# Substitutions in a nanobody against a streptococcal DUF1934 protein

Target, a DUF1934 domain-containing protein from Streptococcus: MQIKIYNTIQMEEQTELIEEIHDCQWTNKGDYDYLIHQNSQNEKVVIKLNHKELVMTRFSNPKSIMRFLKGNLDFAAIPTSMGVQRLVTRTKTFQLDRDSQQLHLIYDLLTDPEADRPLASYDMRIAWGD

Starting nanobody (numbered sequentially, not by an antibody scheme): QVQLVESGGGLVQAGGSLRLSCAASGRILSTDPIGWFRQAPGKERESVAAIIEGLGSIHYADSVKGRFTISRDNSKNTVYLQMNSLKPEDTAVYYCAAVNLLRSPHTGQKYYWGQGTQVTVSS

All structures here, and all gains, losses and neutral effects, are computed rather than measured.

## Ser104Asp and Thr107Val

Predicted affinity after Ser104Asp and Thr107Val: improved. In CDR3, Ser104 only grazes the target, whereas Asp104 forms a salt bridge with target Arg58, hydrogen-bonds to Ser64 and packs against Ile78. Val107 gives up threonine's contact with target Glu20 and sits loosely near Ser40. The new charge pair is a plausible source of the gain, though neither substitution is tested alone. Both are carried forward.

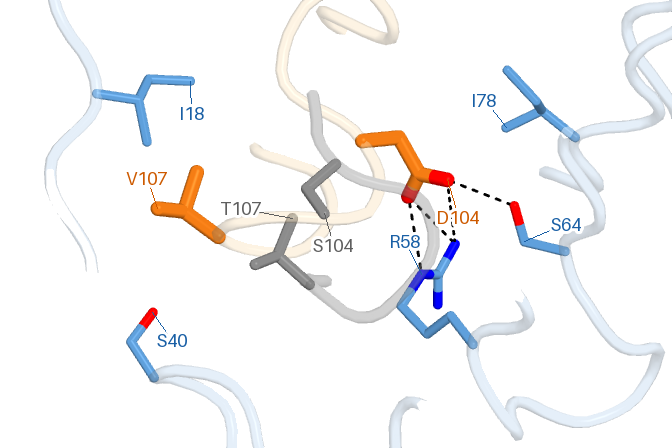
Ser104Asp and Thr107Val near target Ser40, Arg58, Ser64 and Ile78, with the old binder laid onto the new pose, old side chains gray, new ones orange and target residues blue. The close-ups each come from a single predicted structure, whose polar contacts are dashed; the discussion ignores those that don't recur across predictions.

## His106Asn

His106Asn, placed in the best design so far, shifts predicted binding unfavorably. The CDR3 histidine hydrogen-bonds to target Asn7 and Glu20 and packs on Ile18. Asparagine keeps Glu20 but trades the others for His37, Asn39 and Val45. Binder Asp104 loses its bonds to target Arg58 and Ser64 and approaches the like-charged Glu20, suggesting that the ring helps position the loop.

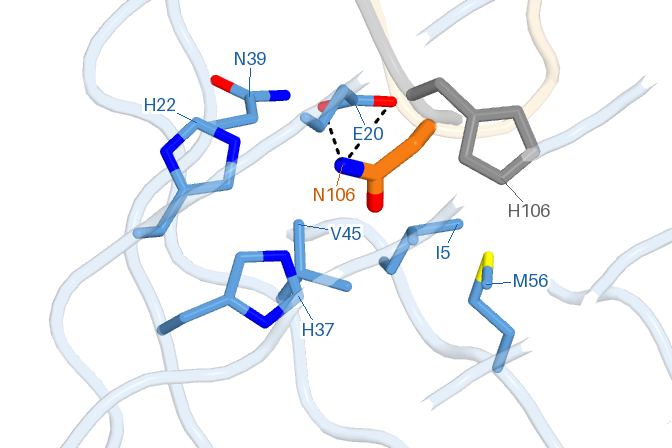
His106Asn among target Glu20, His37, Asn39 and Val45.

## Thr31Ile, Val99Pro, Arg103Met and Val107Ile

Thr31Ile, Val99Pro, Arg103Met and Val107Ile yield a binder predicted to grip far less firmly than the best design so far. No reliable pose emerges, so new contacts cannot be assigned. Methionine cannot reproduce Arg103's salt bridge to target Glu16, and proline may distort the base of CDR3, where Val99 lies against target Thr80 and Met82.

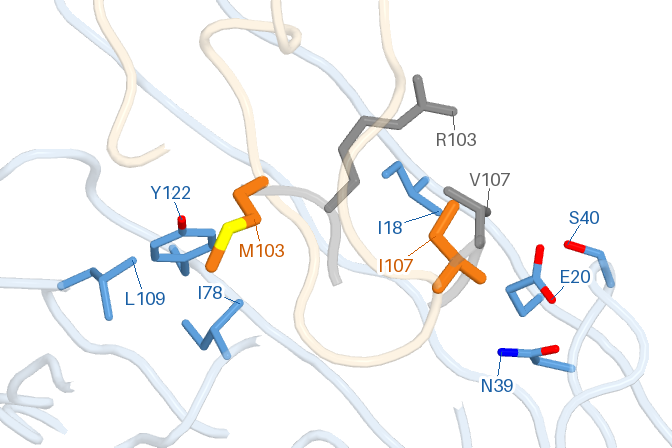
Arg103Met and Val107Ile with target Ile18, Glu20, Asn39 and Ser40.

## Ser57Gly

Once Ser57Gly is in the sequence, predicted affinity is higher. Neither residue at this CDR2 position touches the target consistently, and binder Ile52 and Tyr111 lose their packing on target Met82, so the contacts do not explain the gain. Gly57 is carried forward.

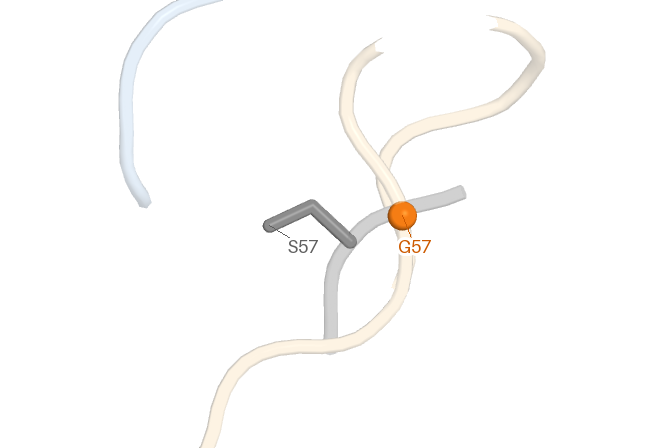
Ser57Gly, with no target residue close enough to draw.

## Arg27Thr, Ser30His, Pro33Phe and Leu102Phe

As a result of Arg27Thr, Ser30His, Pro33Phe and Leu102Phe, predicted affinity decreases sharply. In CDR1, Thr27 drops arginine's hydrogen bond to target Gln14, His30 takes up that partner, and Phe33 only brushes Ser81. In CDR3, Phe102 keeps the backbone bond to target Tyr122 but moves from Met11 and Ala120 to Leu87, Leu109 and Leu119. The pose shifts, and no single substitution can be blamed.

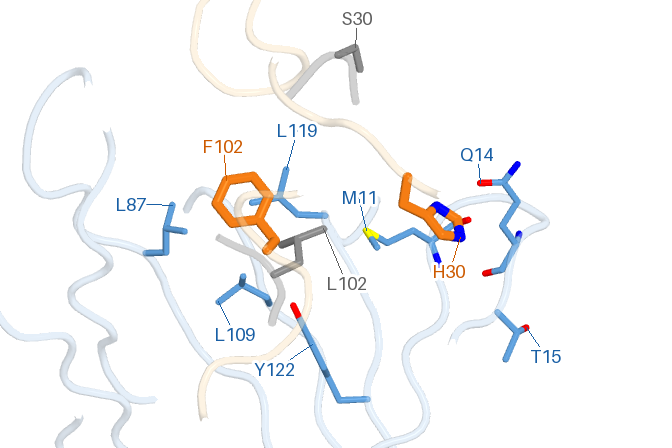
Leu102Phe and Ser30His with target Met11, Gln14, Leu87, Leu109, Leu119 and Tyr122.

## Thr31Glu

Predicted affinity after Thr31Glu: greatly reduced. Both side chains at this CDR1 position rest on target Leu119, so no lost contact accounts for the drop. Holding a carboxylate against a hydrophobic leucine may carry a desolvation cost.

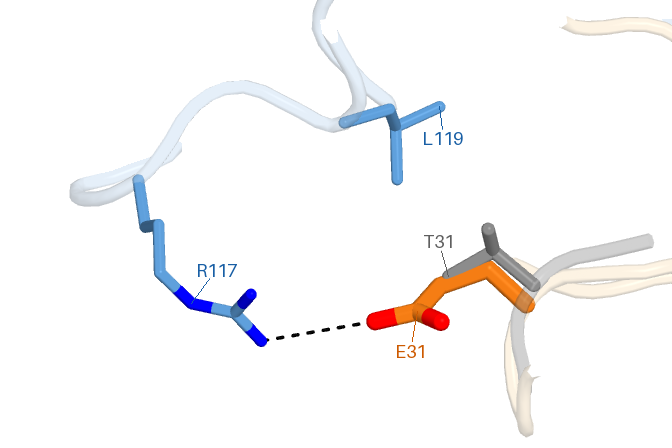
Thr31Glu beside target Arg117 and Leu119.

## Gly54Gln and Pro105Glu

Gly54Gln and Pro105Glu, introduced into the best design so far, move predicted binding in an unfavorable direction. Gln54 in CDR2 remains peripheral. Glu105 gains a salt bridge with target Arg58 and a hydrogen bond to Ser64, but loses proline's packing on Met56 and backbone bond to Asn39. The added charge pair may not repay the loss of a rigid ring in CDR3.

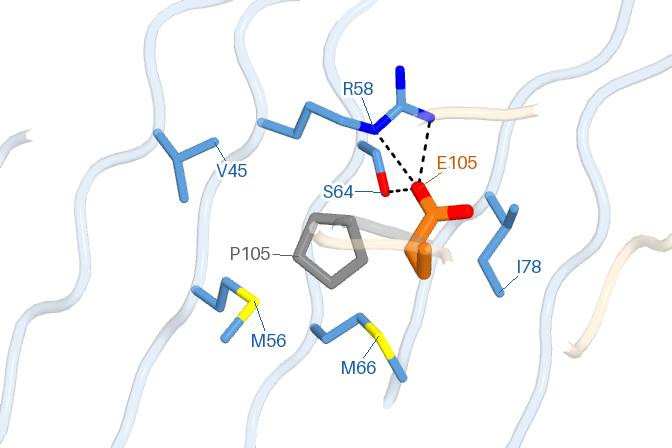
Pro105Glu among target Met56, Arg58, Ser64, Met66 and Ile78.

## Ser30Gly, Ile34Val, Ile52Arg and Leu55Met

Ser30Gly, Ile34Val, Ile52Arg and Leu55Met give a binder expected to hold the target much less firmly. The CDR1 positions have little contact before or after. In CDR2, Arg52 replaces packing on target Gly83 and Gln85 with a hydrogen bond to Gln85, and Met55 loses leucine's close fit against Arg86 and Asp112. Binder Asp104 also loses its salt bridge, so the damage may be spread across loops.

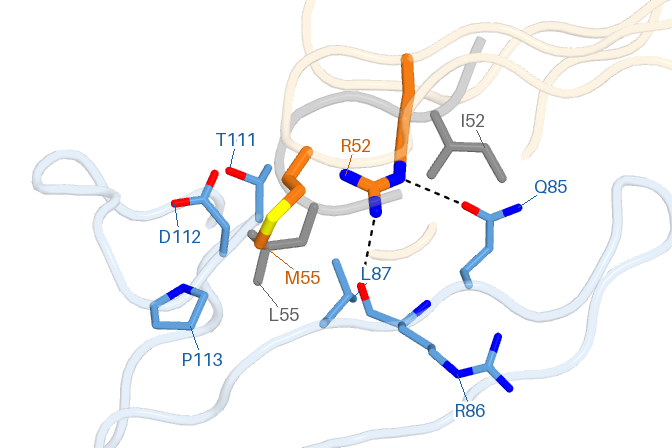
Ile52Arg and Leu55Met near target Gln85, Arg86 and Asp112, with the old binder laid onto the new pose.

## Asp104Tyr

With Asp104Tyr in the sequence, predicted affinity is lower. Tyrosine packs on target Ile18, abandoning aspartate's contacts with Arg58, Ser64 and Ile78. The neighboring binder Pro105 loses its backbone bond to target Asn39. In this pose, a bulky ring seems a poor exchange for a short polar side chain.

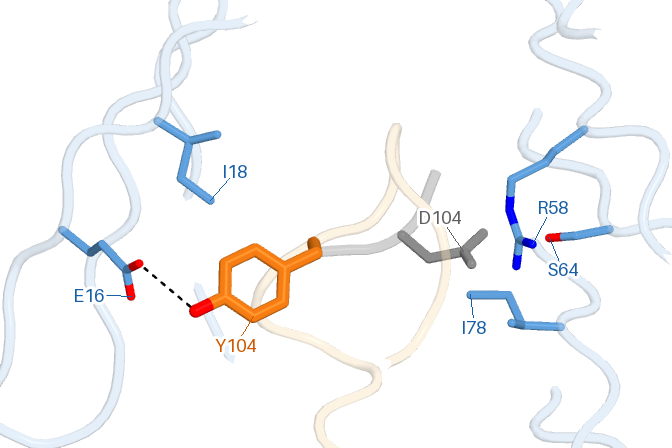
Asp104Tyr with target Ile18, Arg58, Ser64 and Ile78.

## Gln109Val

Following Gln109Val, predicted affinity decreases. This CDR3 glutamine hydrogen-bonds to the backbone of target Pro79, while the short, nonpolar valine only skims Arg58 and Ile78. Binder Leu101 also comes away from target Ile78 and Thr80, suggesting that the bond steadies nearby packing.

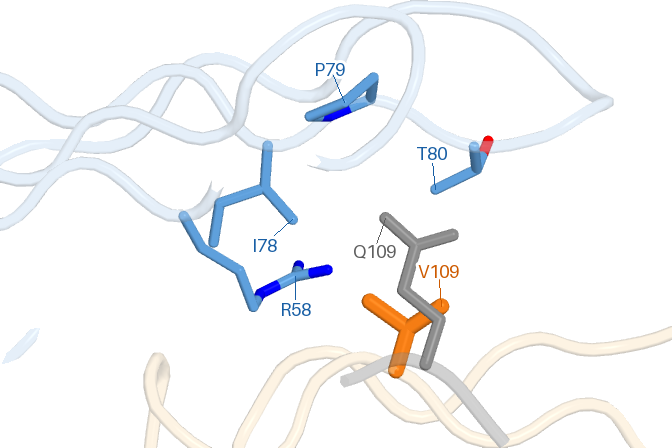
Gln109Val near target Arg58, Ile78, Pro79 and Thr80.

## Gly56Trp and Arg103Lys

Predicted affinity after Gly56Trp and Arg103Lys: much reduced. Trp56 adds CDR2 packing on target Arg86. Lys103 retains the positive charge, yet loses arginine's salt bridge to target Glu16 and packing on Ile18, and binder Asp104 loses its partners too. Arginine's reach and broad guanidinium group may matter, although this mutant cannot exclude a cost from tryptophan.

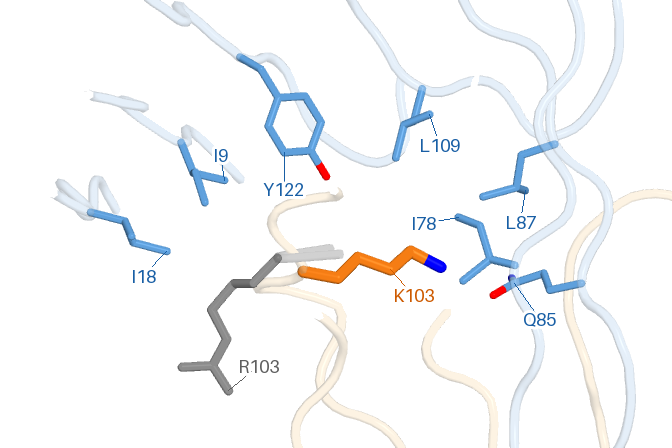
Arg103Lys with target Ile9, Ile18, Ile78 and Tyr122.

## Asp104Ile and Pro105Leu

Asp104Ile and Pro105Leu, when placed in the best design so far, unfavorably shift modelled binding. Ile104 still packs on target Ile78 and bonds to Arg58 through its backbone, but the salt bridge and the Ser64 bond disappear. Leu105 meets target Met66 instead of Met56 and Arg58. Added hydrophobic bulk apparently does not make up for the lost polar bonds and loop rigidity.

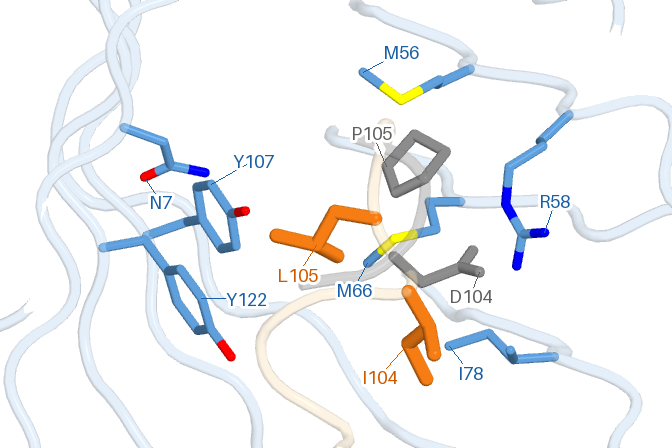
Pro105Leu and Asp104Ile among target Met56, Arg58, Met66 and Ile78.

## Ser30Asn

Ser30Asn yields a binder predicted to grip about as firmly as the best design so far. Neither small polar residue makes lasting contact with the target from this CDR1 position, consistent with the neutral result. Ser30 stays.

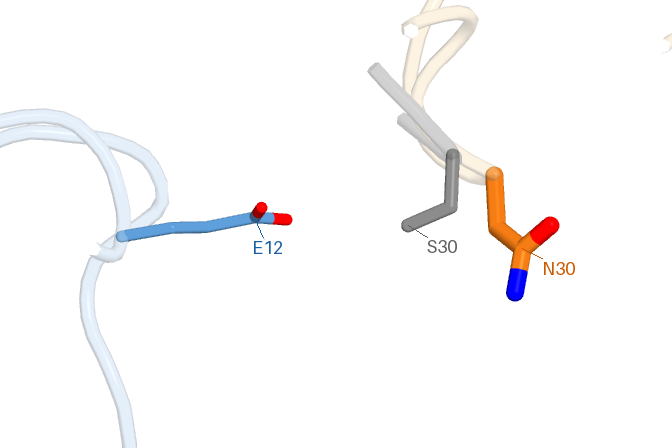
Ser30Asn near target Glu12.

## Leu55Gly

Once Leu55Gly is present, computed affinity is lower. Removing this CDR2 side chain removes its packing on target Arg86 and Asp112. Binder Gly54 gains a backbone bond to target Arg86, but that seems insufficient to replace the leucine, and CDR3 loses hydrogen bonds to target Asn7 and Asn39.

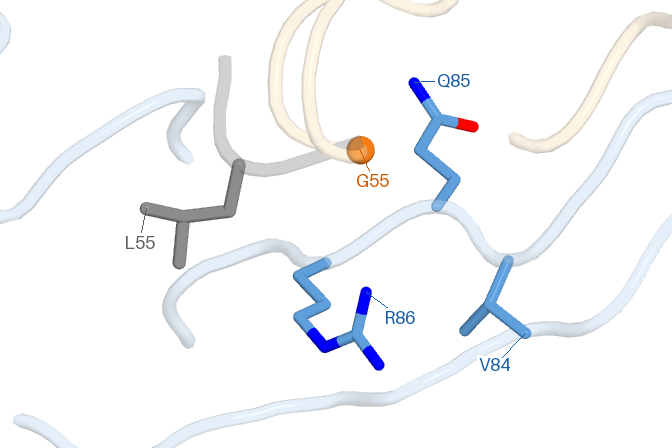
Leu55Gly beside target Val84, Gln85 and Arg86, with the old binder laid onto the new pose.

## Gly54Ser and Arg103Tyr

As a result of Gly54Ser and Arg103Tyr, predicted affinity falls steeply. Ser54 has no stable target contact. Tyr103 covers target Glu16 and Ile18 as arginine does, but cannot form the salt bridge, and the pose shifts. Every mutant lacking Arg103 so far fares much worse, which points to that charge pair, though each carries other substitutions.

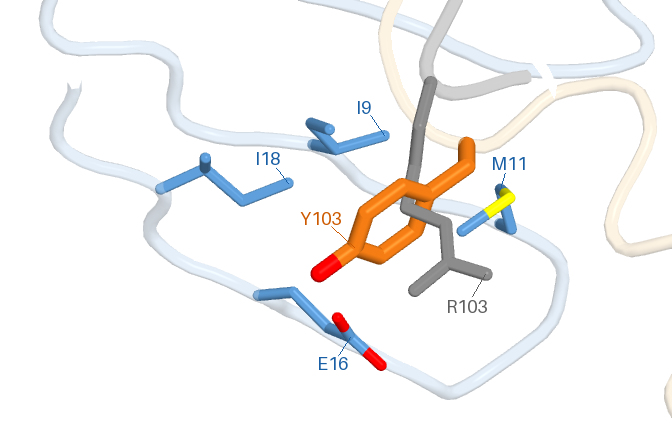
Arg103Tyr with target Ile9, Met11, Glu16 and Ile18.

## Leu29Arg and Leu55Met

Predicted affinity after Leu29Arg and Leu55Met: reduced. Arg29 packs on target Met11 and Glu12, where leucine only grazes Glu12, but forms no salt bridge. Met55 keeps target Arg86 and exchanges Asp112 for Phe75. These local contacts do not explain the decline, which may reflect CDR3 losing hydrogen bonds to target Ser64 and Asn39.

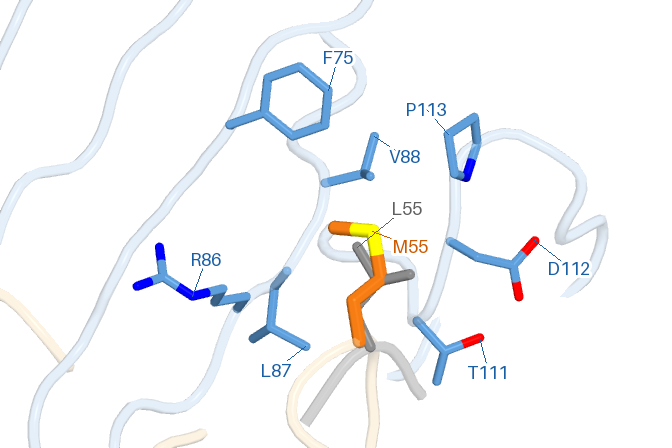
Leu55Met near target Phe75, Arg86 and Asp112.

## Leu29Phe, Pro33Glu, Gly57Asn and Asp104Asn

Leu29Phe, Pro33Glu, Gly57Asn and Asp104Asn, added to the best design so far, favorably shift predicted binding. Phe29 spreads its ring over target Met11, Glu12 and Gln14. Glu33, replacing a proline with little contact, packs on target Thr80 and hydrogen-bonds to the side chain and backbone of Ser81. Asn57 reaches target Gln85 with a hydrogen bond.

Asn104, however, loses the Arg58 salt bridge and has no persistent target contact. The pose shifts, bringing binder Arg27 and Ser30 into hydrogen bonds with target Glu12. The broader CDR1 contact may outweigh the lost charge pair, but no substitution can be credited alone. All four are carried forward.

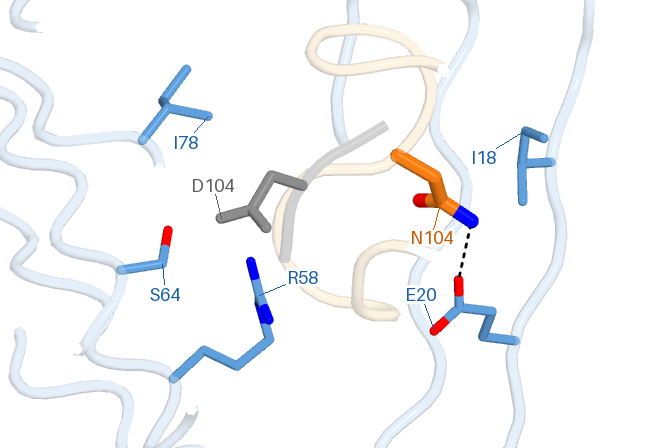
Asp104Asn with target Ile18, Glu20, Arg58, Ser64 and Ile78.

## Ala50Trp

Ala50Trp produces a binder predicted to grip less firmly than the best design so far. The CDR2 alanine lightly touches target Ser81 and Met82, and tryptophan packs against both. The extra contact does not explain the loss, though the large ring may crowd this target loop. Ala50 stays.

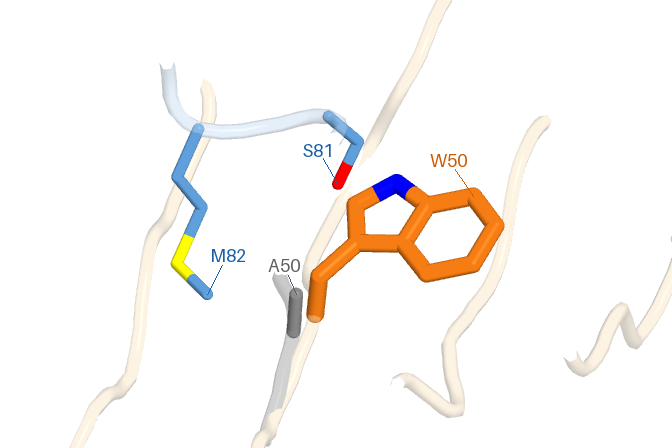
Ala50Trp beside target Ser81 and Met82.

## The resulting design and the target's preferences

The best design overall differs from the start by Leu29Phe, Pro33Glu, Ser57Asn, Ser104Asn and Thr107Val. It is predicted to bind far better, with a confidently modelled interface.

Final sequence: QVQLVESGGGLVQAGGSLRLSCAASGRIFSTDEIGWFRQAPGKERESVAAIIEGLGNIHYADSVKGRFTISRDNSKNTVYLQMNSLKPEDTAVYYCAAVNLLRNPHVGQKYYWGQGTQVTVSS

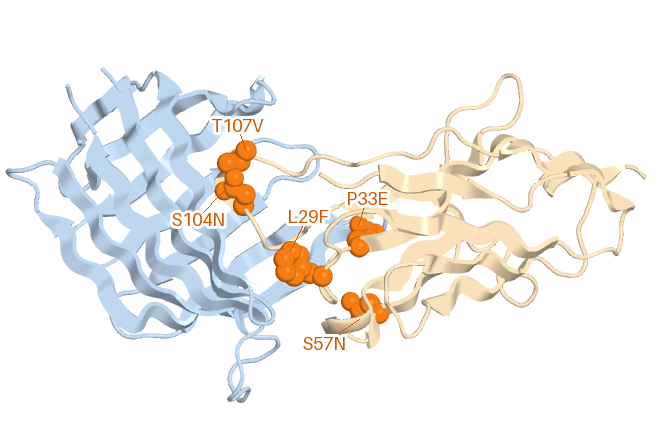
The final complex, with the target pale blue, the binder pale orange and side chains that differ from the start as orange spheres.

The predictions favor a CDR3 that combines hydrophobic packing with well-placed polar groups on the target's strands. Binder Arg103 pairs with target Glu16, His106 lies against Ile5, Glu20 and Met56, and Gln109 bonds to the Pro79 backbone. Binder Leu101 packs on target Thr80, Leu102 on Met11 and Leu119, Pro105 on Met66, and Val107 on Glu20. Backbone bonds from binder positions 102, 105 and 107 reach target Tyr122, Arg58 and Asn39. Position 104 appears to suit a small polar residue, and its salt bridge is dispensable in the final pose.

Around the target's loops, the favored combination has an aromatic residue at binder position 29 against Met11 and Glu12, and hydrogen-bonding side chains at 27 and 30 for Glu12, at 33 for Ser81 and at 57 for Gln85. Binder Leu55 supplies packing on target Gln85 and Leu119.

Single substitutions argue against glutamate at binder position 31, tryptophan at 50, glycine at 55, tyrosine at 104, asparagine at 106 and valine at 109. Combined substitutions suggest, less directly, avoiding replacements for Arg103 and Pro105. Added contact alone does not reliably improve predicted binding, especially when existing CDR3 bonds are lost along the way.